A surface that sets nonpolar helical side chains beside lysines and amide-bearing loops poses a mixed chemical problem: a binder must exclude water from the former without stranding the polar groups of the latter. The surface here belongs to subunit B of aspartyl/glutamyl-tRNA(Asn/Gln) amidotransferase from an Omnitrophica bacterium, possibly a single domain of that protein, and the binder is a nanobody. All complexes are modeled, so structures and binding outcomes alike are predictions, not measurements.

Target sequence: MAKDILVEMIETGKSPQEIVRQKGLSQISNSDEIEKIVDKVIEENTKSVSDFKNGKEKAIIFLVGQVMAKTKGKANPKMVNEVLRKKLSKGG

Starting nanobody: EVQLVESGGGLVQAGGSLRLSCVASGITDSDHSFAWYRQPPGNERDWVATIFDDEILYADSVKGRFTVSRDNAKNTLYLQMNSLEPEDTATYYCWDNDNEIWGQGTLVTVSS

A model of the two together, with the target as the first chain:
């Protein structure tokens, strides 16, 4: 964490604040944070959740979009998709 | 080595259109996830759009006005910006989610 930032500062010449912002995007790839946000999106978008559970496969893309909007793009979209599919498939 | 180079920025009047390009070099496969971000003067970087797989996701503030497209043969990502507003003024950055690399940015100024 701190070592990775220091190395990037030396290699790129960027300020610590700029590097921390960029690493913050990587931090939202953490599955615990993504799961909390996904839970909220599922709760807030019951129609799209129902559509997906009824076989409308593309409804999940709308849900991914809602997570991306809540995270201002900082979430990894591939991980968001995986978490959504896991929660919606297993939760019935 | 992967490099991203944005171009196409400039000065445009409100209501106008502009097309940005992001050329990615050093990419050896076509499944990379890319994104556009923008940094308004004196503000933090804001998400604009993300491509993953064959899907494109947009921030609400640009939905319906901006369109992202991709030319895999040229390793180029495009951002078509229509109905531009002064609030769209920013340095626009291309981001590769898989390599975690930023481009250098291209400045867009929208005047009223």
């Amino acid at each position: 964490m701190a070592k990775d930032i220091l190395v990037e500062m030396i290699e790129t010449g960027k300020s610590p604040q700029e590097i921390v912002r960029q690493k913050g995007l990587s931090q939202i790839s953490n599955s615990d944070e993504i799961e909390k946000i996904v839970d909220k999106v599922i709760e807030e978008n019951t129609k799209s959740v129902s559509d997906f559970k009824n076989g409308k496969e593309k409804a999940i893309i709308f849900l991914v979009g809602q997570v991306m909007a809540k995270t201002k793009g900082k979430a990894n979209p591939k991980m968001v998709n995986e978490v959504l599919r896991k929660k919606l498939s297993k939760g019935g | 080595e992967v490099q991203l180079v944005e171009s196409g920025g400039g000065l445009v009047q409100a209501g106008g259109s502009l097309r940005l390009s992001c050329v990615a070099s050093g990419i050896t496969d076509s499944d990379h996830s890319f994104a556009w971000y923008r940094q308004p003067p004196g503000n933090e970087r804001d998400w604009v759009a993300t491509i993953f797989d064959d899907e494109i996701l947009y921030a609400d503030s640009v939905k319906g006005r901006f369109t992202v497209s991709r030319d895999n043969a040229k390793n180029t990502l495009y951002l078509q910006m229509n109905s531009l507003e002064p609030e769209d003024t920013a340095t626009y950055y291309c981001w590769d989610n898989d390599n975690e690399i930023w481009g250098q940015g291209t400045l867009v100024t929208v005047s009223s």

Residues are numbered sequentially along each chain, not by an antibody scheme. In the starting model, the binder's CDR2 lies against the target's I61, V64, G65 and P77, while its framework residues Y37 and W47 cover the target between M68 and G73. Binder D31 and D98 both engage target K78. Each variant is made from, and compared with, the template, meaning the best design up to that point.

## Variant 1: F52→Y

Binder F52, in CDR2, rests on target V64 and P77. Computed against the template, F52→Y is negative for binding. The variant yields no reliable pose, so its contacts cannot be described. Tyrosine differs only by a hydroxyl at the ring tip, which may be costly to bury against these nonpolar side chains.

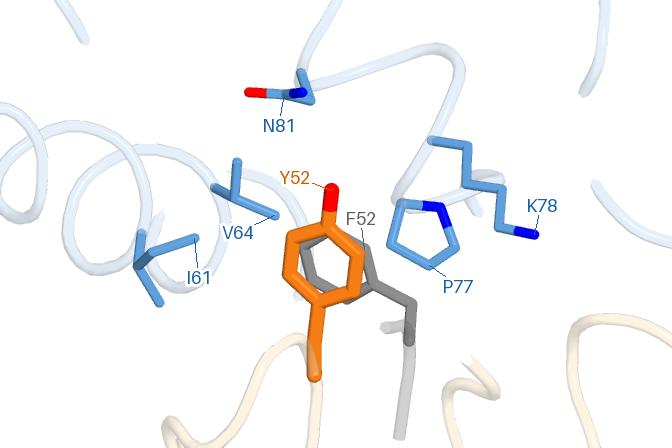
F52→Y near target I61, V64, P77, K78 and N81, with the old side chain in gray, the new one in orange and target residues in blue. Only one of the repeated predictions is pictured each time, with dashes for its possible hydrogen bonds; the text goes by what most predictions agree on, which may be fewer bonds.

## Variant 2: E55→D

Binder E55, also in CDR2, lies against target I61. The E55→D variant is expected to bind on par with the template. The shorter acid keeps the I61 contact and forms a salt bridge with target K58. Exposed ion pairs often yield little because water already solvates both partners well, which may apply here. E55 is retained.

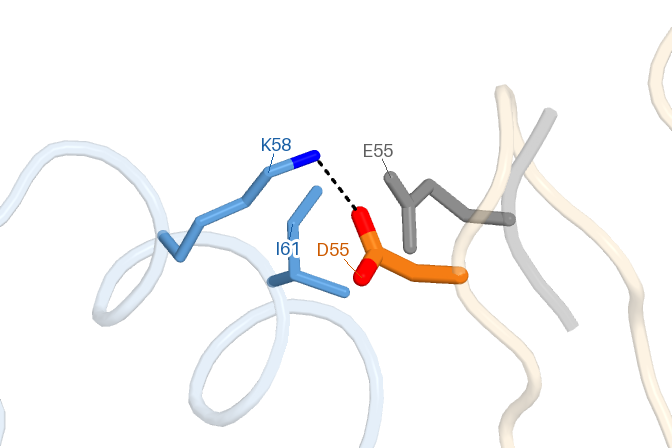
E55→D with target K58 and I61.

## Variant 3: S33→W/T50→R

Binder S33, in CDR1, grazes target P77 and K78, and T50, in CDR2, sits against P77. In comparison to the template, the binder carrying S33→W/T50→R shows a large predicted loss of affinity. No dependable pose emerges. Two bulky side chains probably overcrowd the space around the proline, and the arginine adds positive charge to a lysine-rich site, but the contributions cannot be separated.

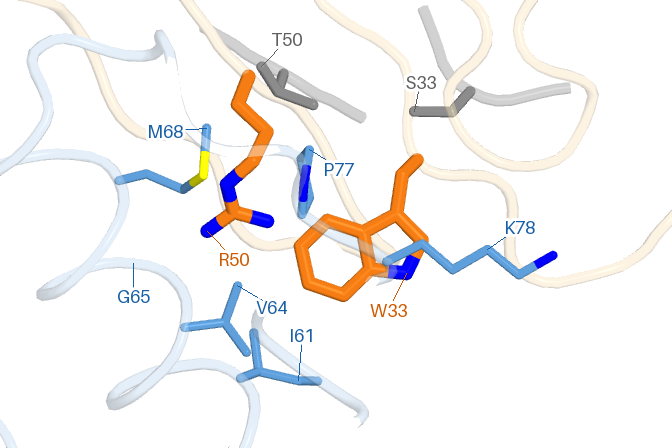
S33→W/T50→R with target I61, V64, G65, M68, P77 and K78.

## Variant 4: L57→F

Binder L57, in CDR2, covers V64 and G65 on a target helix. Through L57→F, the modeled affinity rises. The phenyl ring keeps both contacts and extends to target I61 and M68. Glycine has no side chain, so G65 plausibly leaves a shallow floor on which a flat ring can lie between larger nonpolar neighbors.

The pose shifts as well. Binder D31 gives up its backbone hydrogen bond to target K78, and binder F52 leaves V64 to rest on P77, K78 and N81. This variant becomes the template.

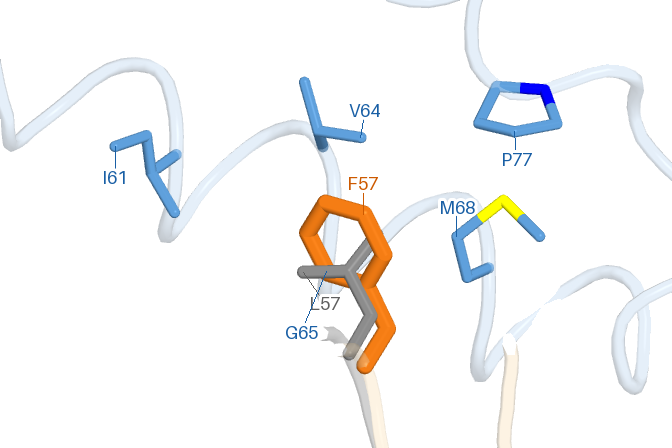
L57→F with target I61, V64, G65, M68 and P77.

## Variant 5: F52→R/E100→Q

Binder F52 now covers target P77, K78 and N81, whereas E100, in CDR3, has no persistent partner. Per the model, binding after F52→R/E100→Q moves downward relative to the template. The nanobody adopts a different pose, in which R52 forms a salt bridge with target D51, hydrogen-bonds to S48 and leans on F62, but also approaches the like charges of K47 and K56. Q100 remains unengaged. The relocation suggests that arginine suits the original site poorly, although this pair does not isolate its effect.

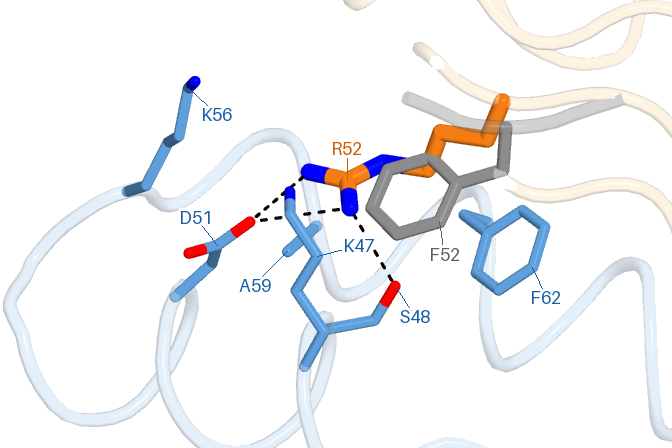
F52→R, with the old binder laid onto the new pose, near target K47, S48, D51, K56, A59 and F62.

## Variant 6: E100→L

Here binder E100, which makes no lasting contact with the target, is mutated alone. The E100→L mutant should bind less avidly than the template, according to the model. The leucine only brushes target Q22, and the contacts do not explain the decline. Loss of a negative charge near a lysine-rich target is one possibility.

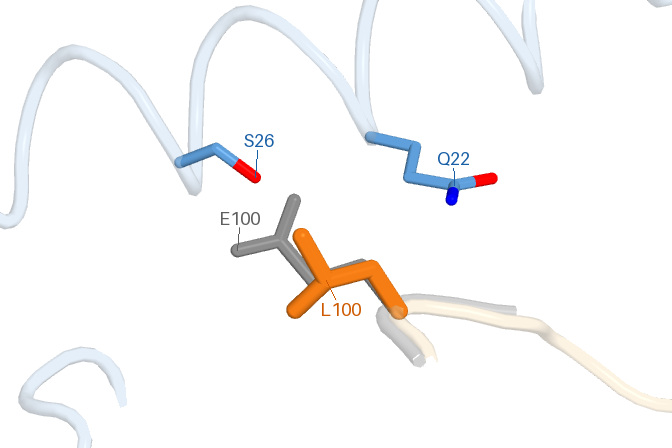
E100→L, with the old binder laid onto the new pose, near target Q22 and S26.

## Variant 7: S33→V/F52→L

Binder S33 just reaches target P77, and F52 spans P77, K78 and N81. Computed against the template, S33→V/F52→L is flat for binding. V33 sits more fully on the proline, while L52 keeps P77 and K78 but no longer reaches N81. The pose shifts, bringing binder Y37 and W95 onto target L25. These gains may offset the smaller side chain at position 52. Neither mutation is carried forward.

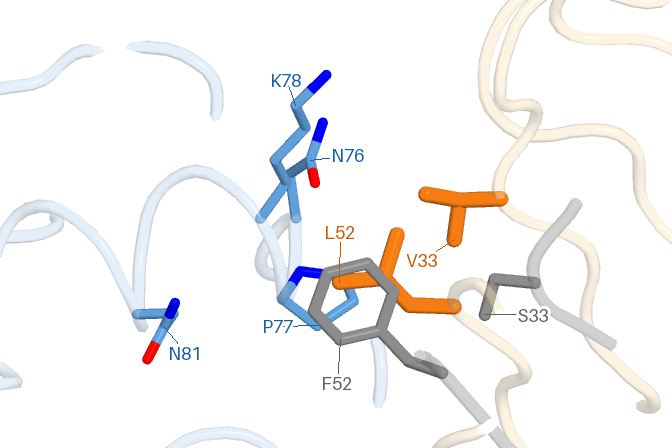
S33→V/F52→L with target N76, P77, K78 and N81.

## Variant 8: F52→R

The binder ring that covers target P77, K78 and N81 is again replaced by arginine, now as a single mutation. The F52→R variant is predicted to bind far more weakly than the template. The pose is again different, with R52 pairing with target D51, hydrogen-bonding to S48 and lying on A59 and F62.

Arginine is therefore sufficient for a predicted loss, probably because it puts a positive charge beside K78 and removes a nonpolar cover from P77. The contacts do not establish why the decline is milder when E100→Q accompanies it.

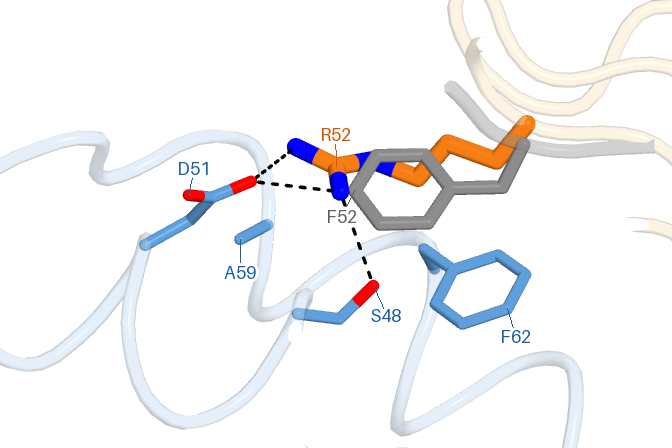
F52→R, with the old binder laid onto the new pose, near target S48, D51, A59 and F62.

## Variant 9: F52→W

Binder F52, still on target P77, K78 and N81, is exchanged for tryptophan. In comparison to the template, the binder carrying F52→W shows a computed gain in affinity. The indole touches the same residues, and binder D31 now also packs against K78. Aromatic faces associate well with proline rings and lysine side chains, and the broader indole likely covers them more completely, without the protruding hydroxyl of tyrosine or the charge of arginine. W52 joins F57 in the template.

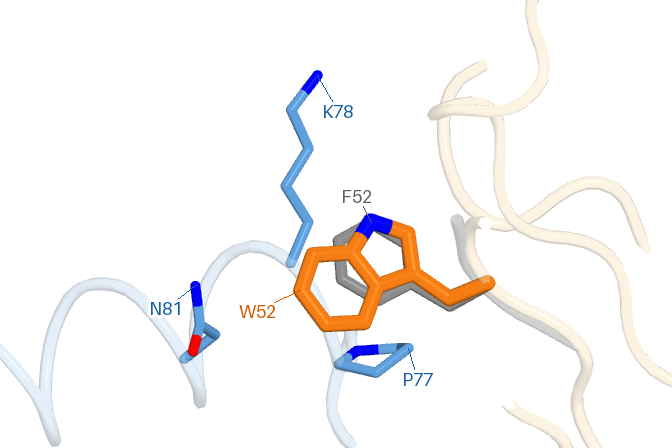
F52→W with target P77, K78 and N81.

## Variant 10: D98→T

Binder D98, in CDR3, hydrogen-bonds to target N76 in the current template. With D98→T, the predicted affinity falls. The threonine finds no stable partner, and contacts lapse elsewhere: binder D31 no longer packs on target K78, T50 leaves P77, and W95 leaves Q27. The carboxylate may help to seat the whole binder, through both its hydrogen bond and its charge.

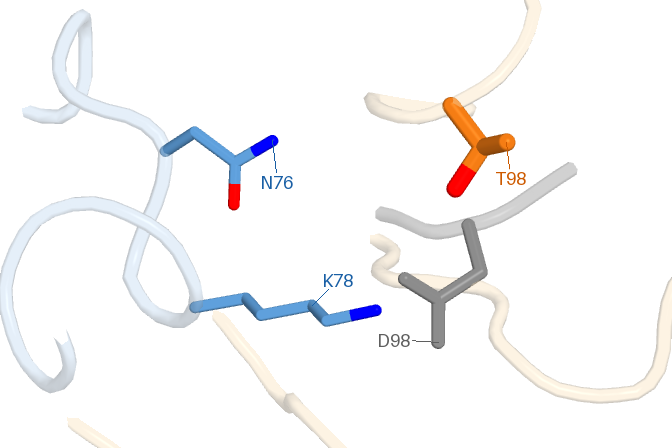
D98→T with target N76 and K78.

## Variant 11: W52→R/F57→G

Binder W52 covers target P77, K78 and N81, and F57 covers I61, V64, G65 and M68. Per the model, binding after W52→R/F57→G moves sharply downward relative to the template. The nanobody docks differently, with R52 once more drawn to target D51, S48, A59 and F62, close to the like charge of K47. G57 only skims target Q66. Removing both rings presumably leaves too little to hold CDR2 in place. Since arginine at 52 is unfavorable by itself, the glycine's share is unknown.

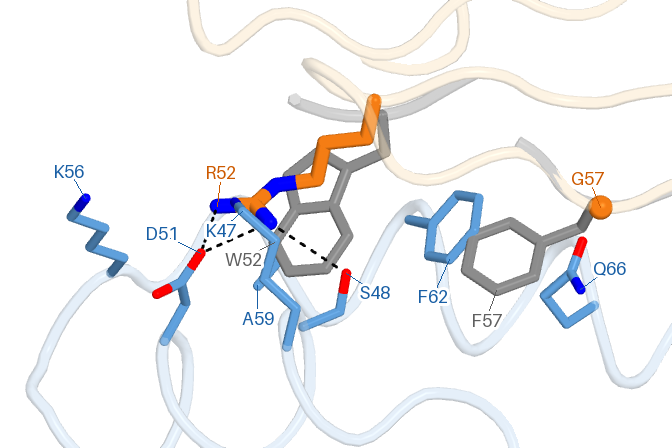
W52→R/F57→G, with the old binder laid onto the new pose, near target K47, S48, D51, K56, A59, F62 and Q66.

## Variant 12: D31→E/F57→Y

Binder D31, in CDR1, lies against target K78 and forms a salt bridge with it, while F57 stretches from target I61 to M68. The D31→E/F57→Y mutant is expected to bind less avidly than the template. E31 makes only a glancing contact with the lysine, Y57 keeps V64, G65 and M68 but loses I61, and binder W95 parts from target Q27. The longer acid may be misaligned for the ion pair, and the hydroxyl may disturb the ring's seating. Either mutation, or both, could be responsible.

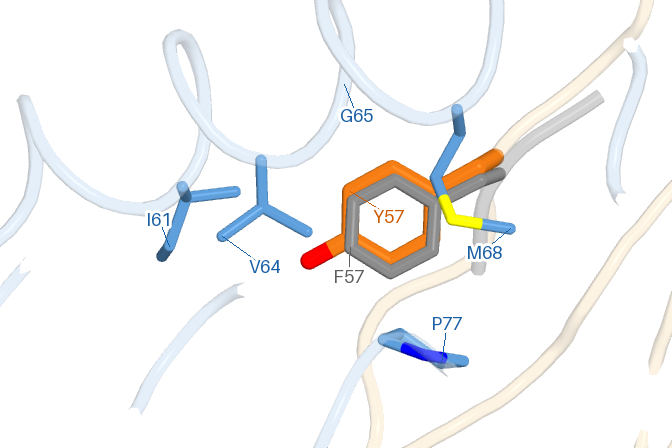
F57→Y with target I61, V64, G65, M68 and P77.

## Variant 13: F57→M

The binder ring on target I61, V64, G65 and M68 is replaced by a flexible thioether chain. Computed against the template, F57→M is strongly negative for binding. Methionine retains every partner except I61, which binder W52 now touches. Binder D31 stops packing on target K78, and W95 loses Q27.

Hydrophobicity alone thus appears insufficient. Leucine, tyrosine and methionine at 57 all miss I61, suggesting that a rigid, wholly nonpolar ring best spans this helix face.

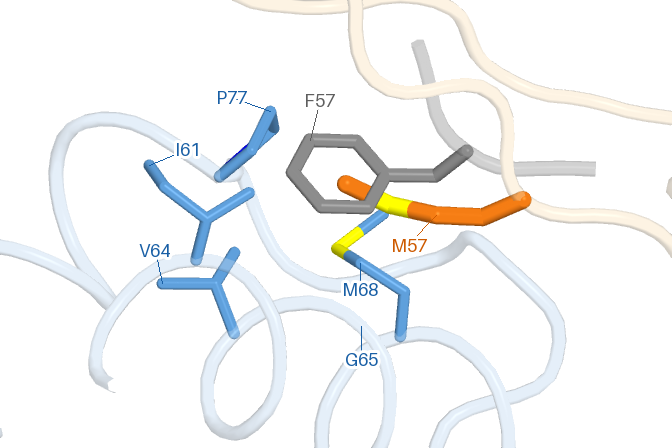
F57→M with target I61, V64, G65, M68 and P77.

## Variant 14: I56→T/E100→D

Neither binder I56, in CDR2, nor E100, in CDR3, holds a regular contact with the target. The I56→T/E100→D variant is predicted to show stronger binding than the template. T56 remains free of the target, while D100 settles against target Q27. Binder Y37 gains a hydrogen bond to the backbone of target K72, both Y37 and W95 come to rest on K74, and binder T50 loses P77.

The shorter acid keeps the charge that leucine removed and may allow a closer fit to the target's loops. However, T56 could act indirectly on CDR2, and neither mutation is tested alone. Both enter the template.

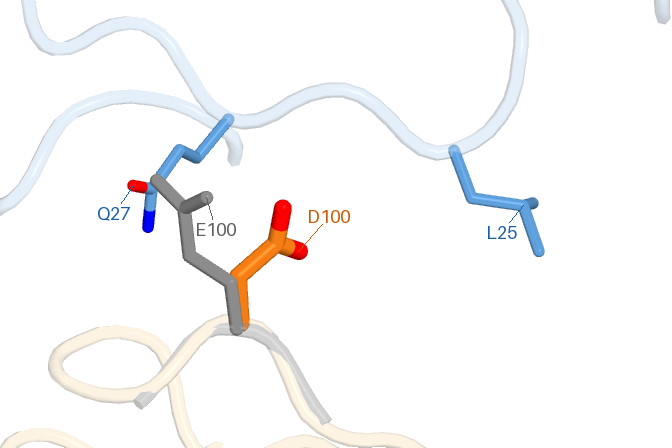
E100→D, with the old binder laid onto the new pose, near target L25 and Q27.

## Variant 15: D54→G

Binder D54 lies in CDR2 with no sustained target contact. In comparison to the template, the binder carrying D54→G shows no appreciable change in predicted affinity. The glycine is likewise out of contact, so this particular charge seems dispensable. The template is kept.

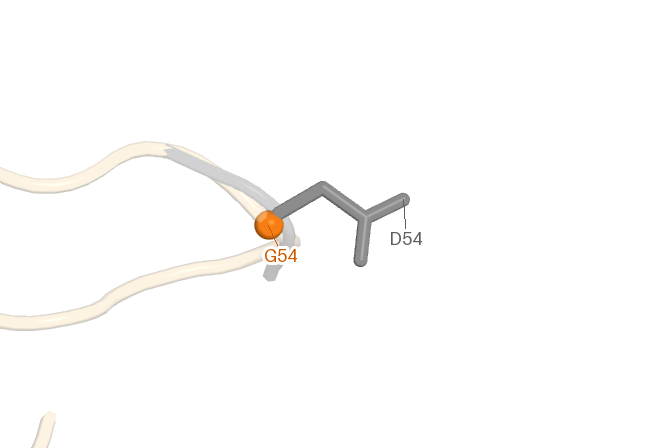
D54→G, with the old binder laid onto the new pose and no target residue close enough to be drawn.

## Variant 16: F34→L

Binder F34, in CDR1, also has no regular partner on the target. Through F34→L, the computed affinity holds steady. Leucine forms no lasting contact either, and probably fills the same structural role within the nanobody. The mutation is not adopted.

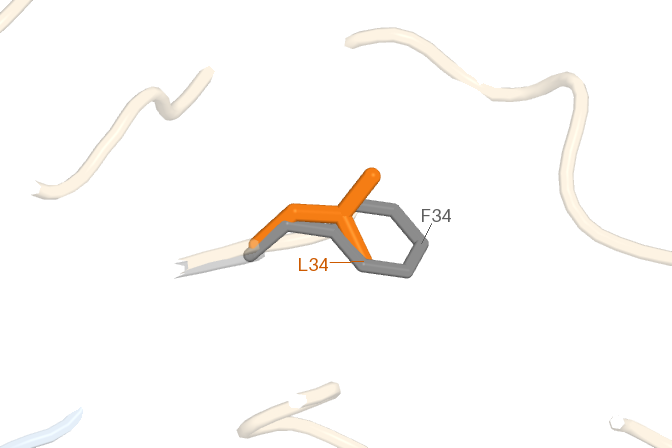
F34→L, with no target residue close enough to be drawn.

## Variant 17: F34→L/D54→G

This variant combines the mutations at binder F34 and D54, both outside the interface. Per the model, binding after F34→L/D54→G moves neither up nor down relative to the template. Neither new residue engages the target, and binder D31 ceases to pack on target K78 at no evident cost. The two mutations appear neutral together, as they do separately, and the template stands.

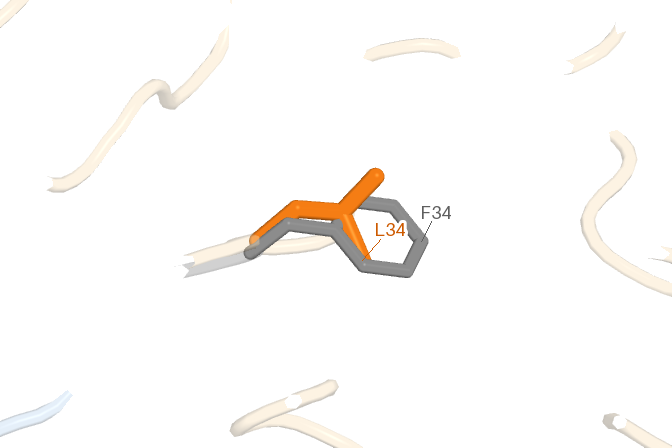
F34→L in the double mutant, with no target residue close enough to be drawn.

## The resulting design

The best design overall is variant 14, which carries F52→W/I56→T/L57→F/E100→D. It is predicted to bind far better than the starting nanobody, and its interface is modeled with confidence.

Final nanobody: EVQLVESGGGLVQAGGSLRLSCVASGITDSDHSFAWYRQPPGNERDWVATIWDDETFYADSVKGRFTVSRDNAKNTLYLQMNSLEPEDTATYYCWDNDNDIWGQGTLVTVSS

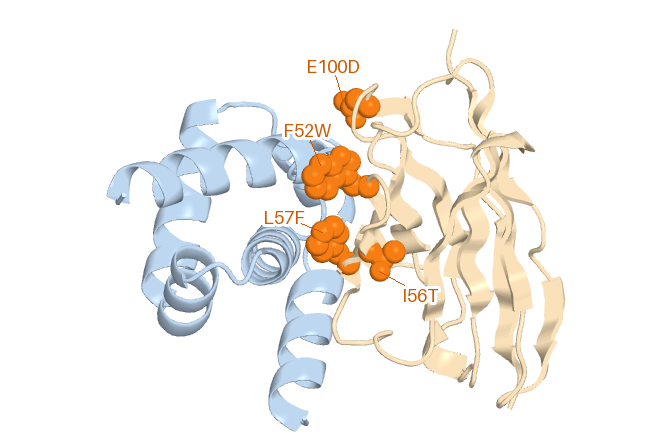
The whole final complex, with the target in pale blue, the binder in pale orange and side chains that differ from the start as orange spheres.

## What the target asks of a binder

The predictions favor two aromatic anchors in CDR2. Binder position 57 is best served by phenylalanine, lying across target I61, V64, G65 and M68, and position 52 by tryptophan, over target P77, K78 and N81. Around them, binder S33 touches target P77, T50 touches M68, and E55 touches I61. The framework's W47 covers target M68, K72 and G73, and Y37 hydrogen-bonds to the backbone of that loop, although neither is varied here.

At the polar rim, the models favor short acids. Binder D31 pairs with target K78, D98 hydrogen-bonds to N76, and D100 rests on Q27, with the support for D31 and D100 coming from double mutants. Binder N97 adds hydrogen bonds to target Q27 and the A75 backbone, and W95 lies on Q27 and K74. Binder positions 34 and 54 tolerate the mutations tried.

The predictions disfavor arginine or tyrosine at 52, methionine at 57, combined bulk at 33 and 50, and replacement of the acid by threonine at 98 or leucine at 100. A new salt bridge does not in itself bring a predicted gain, and those formed by R52 come with a different pose and weaker computed binding.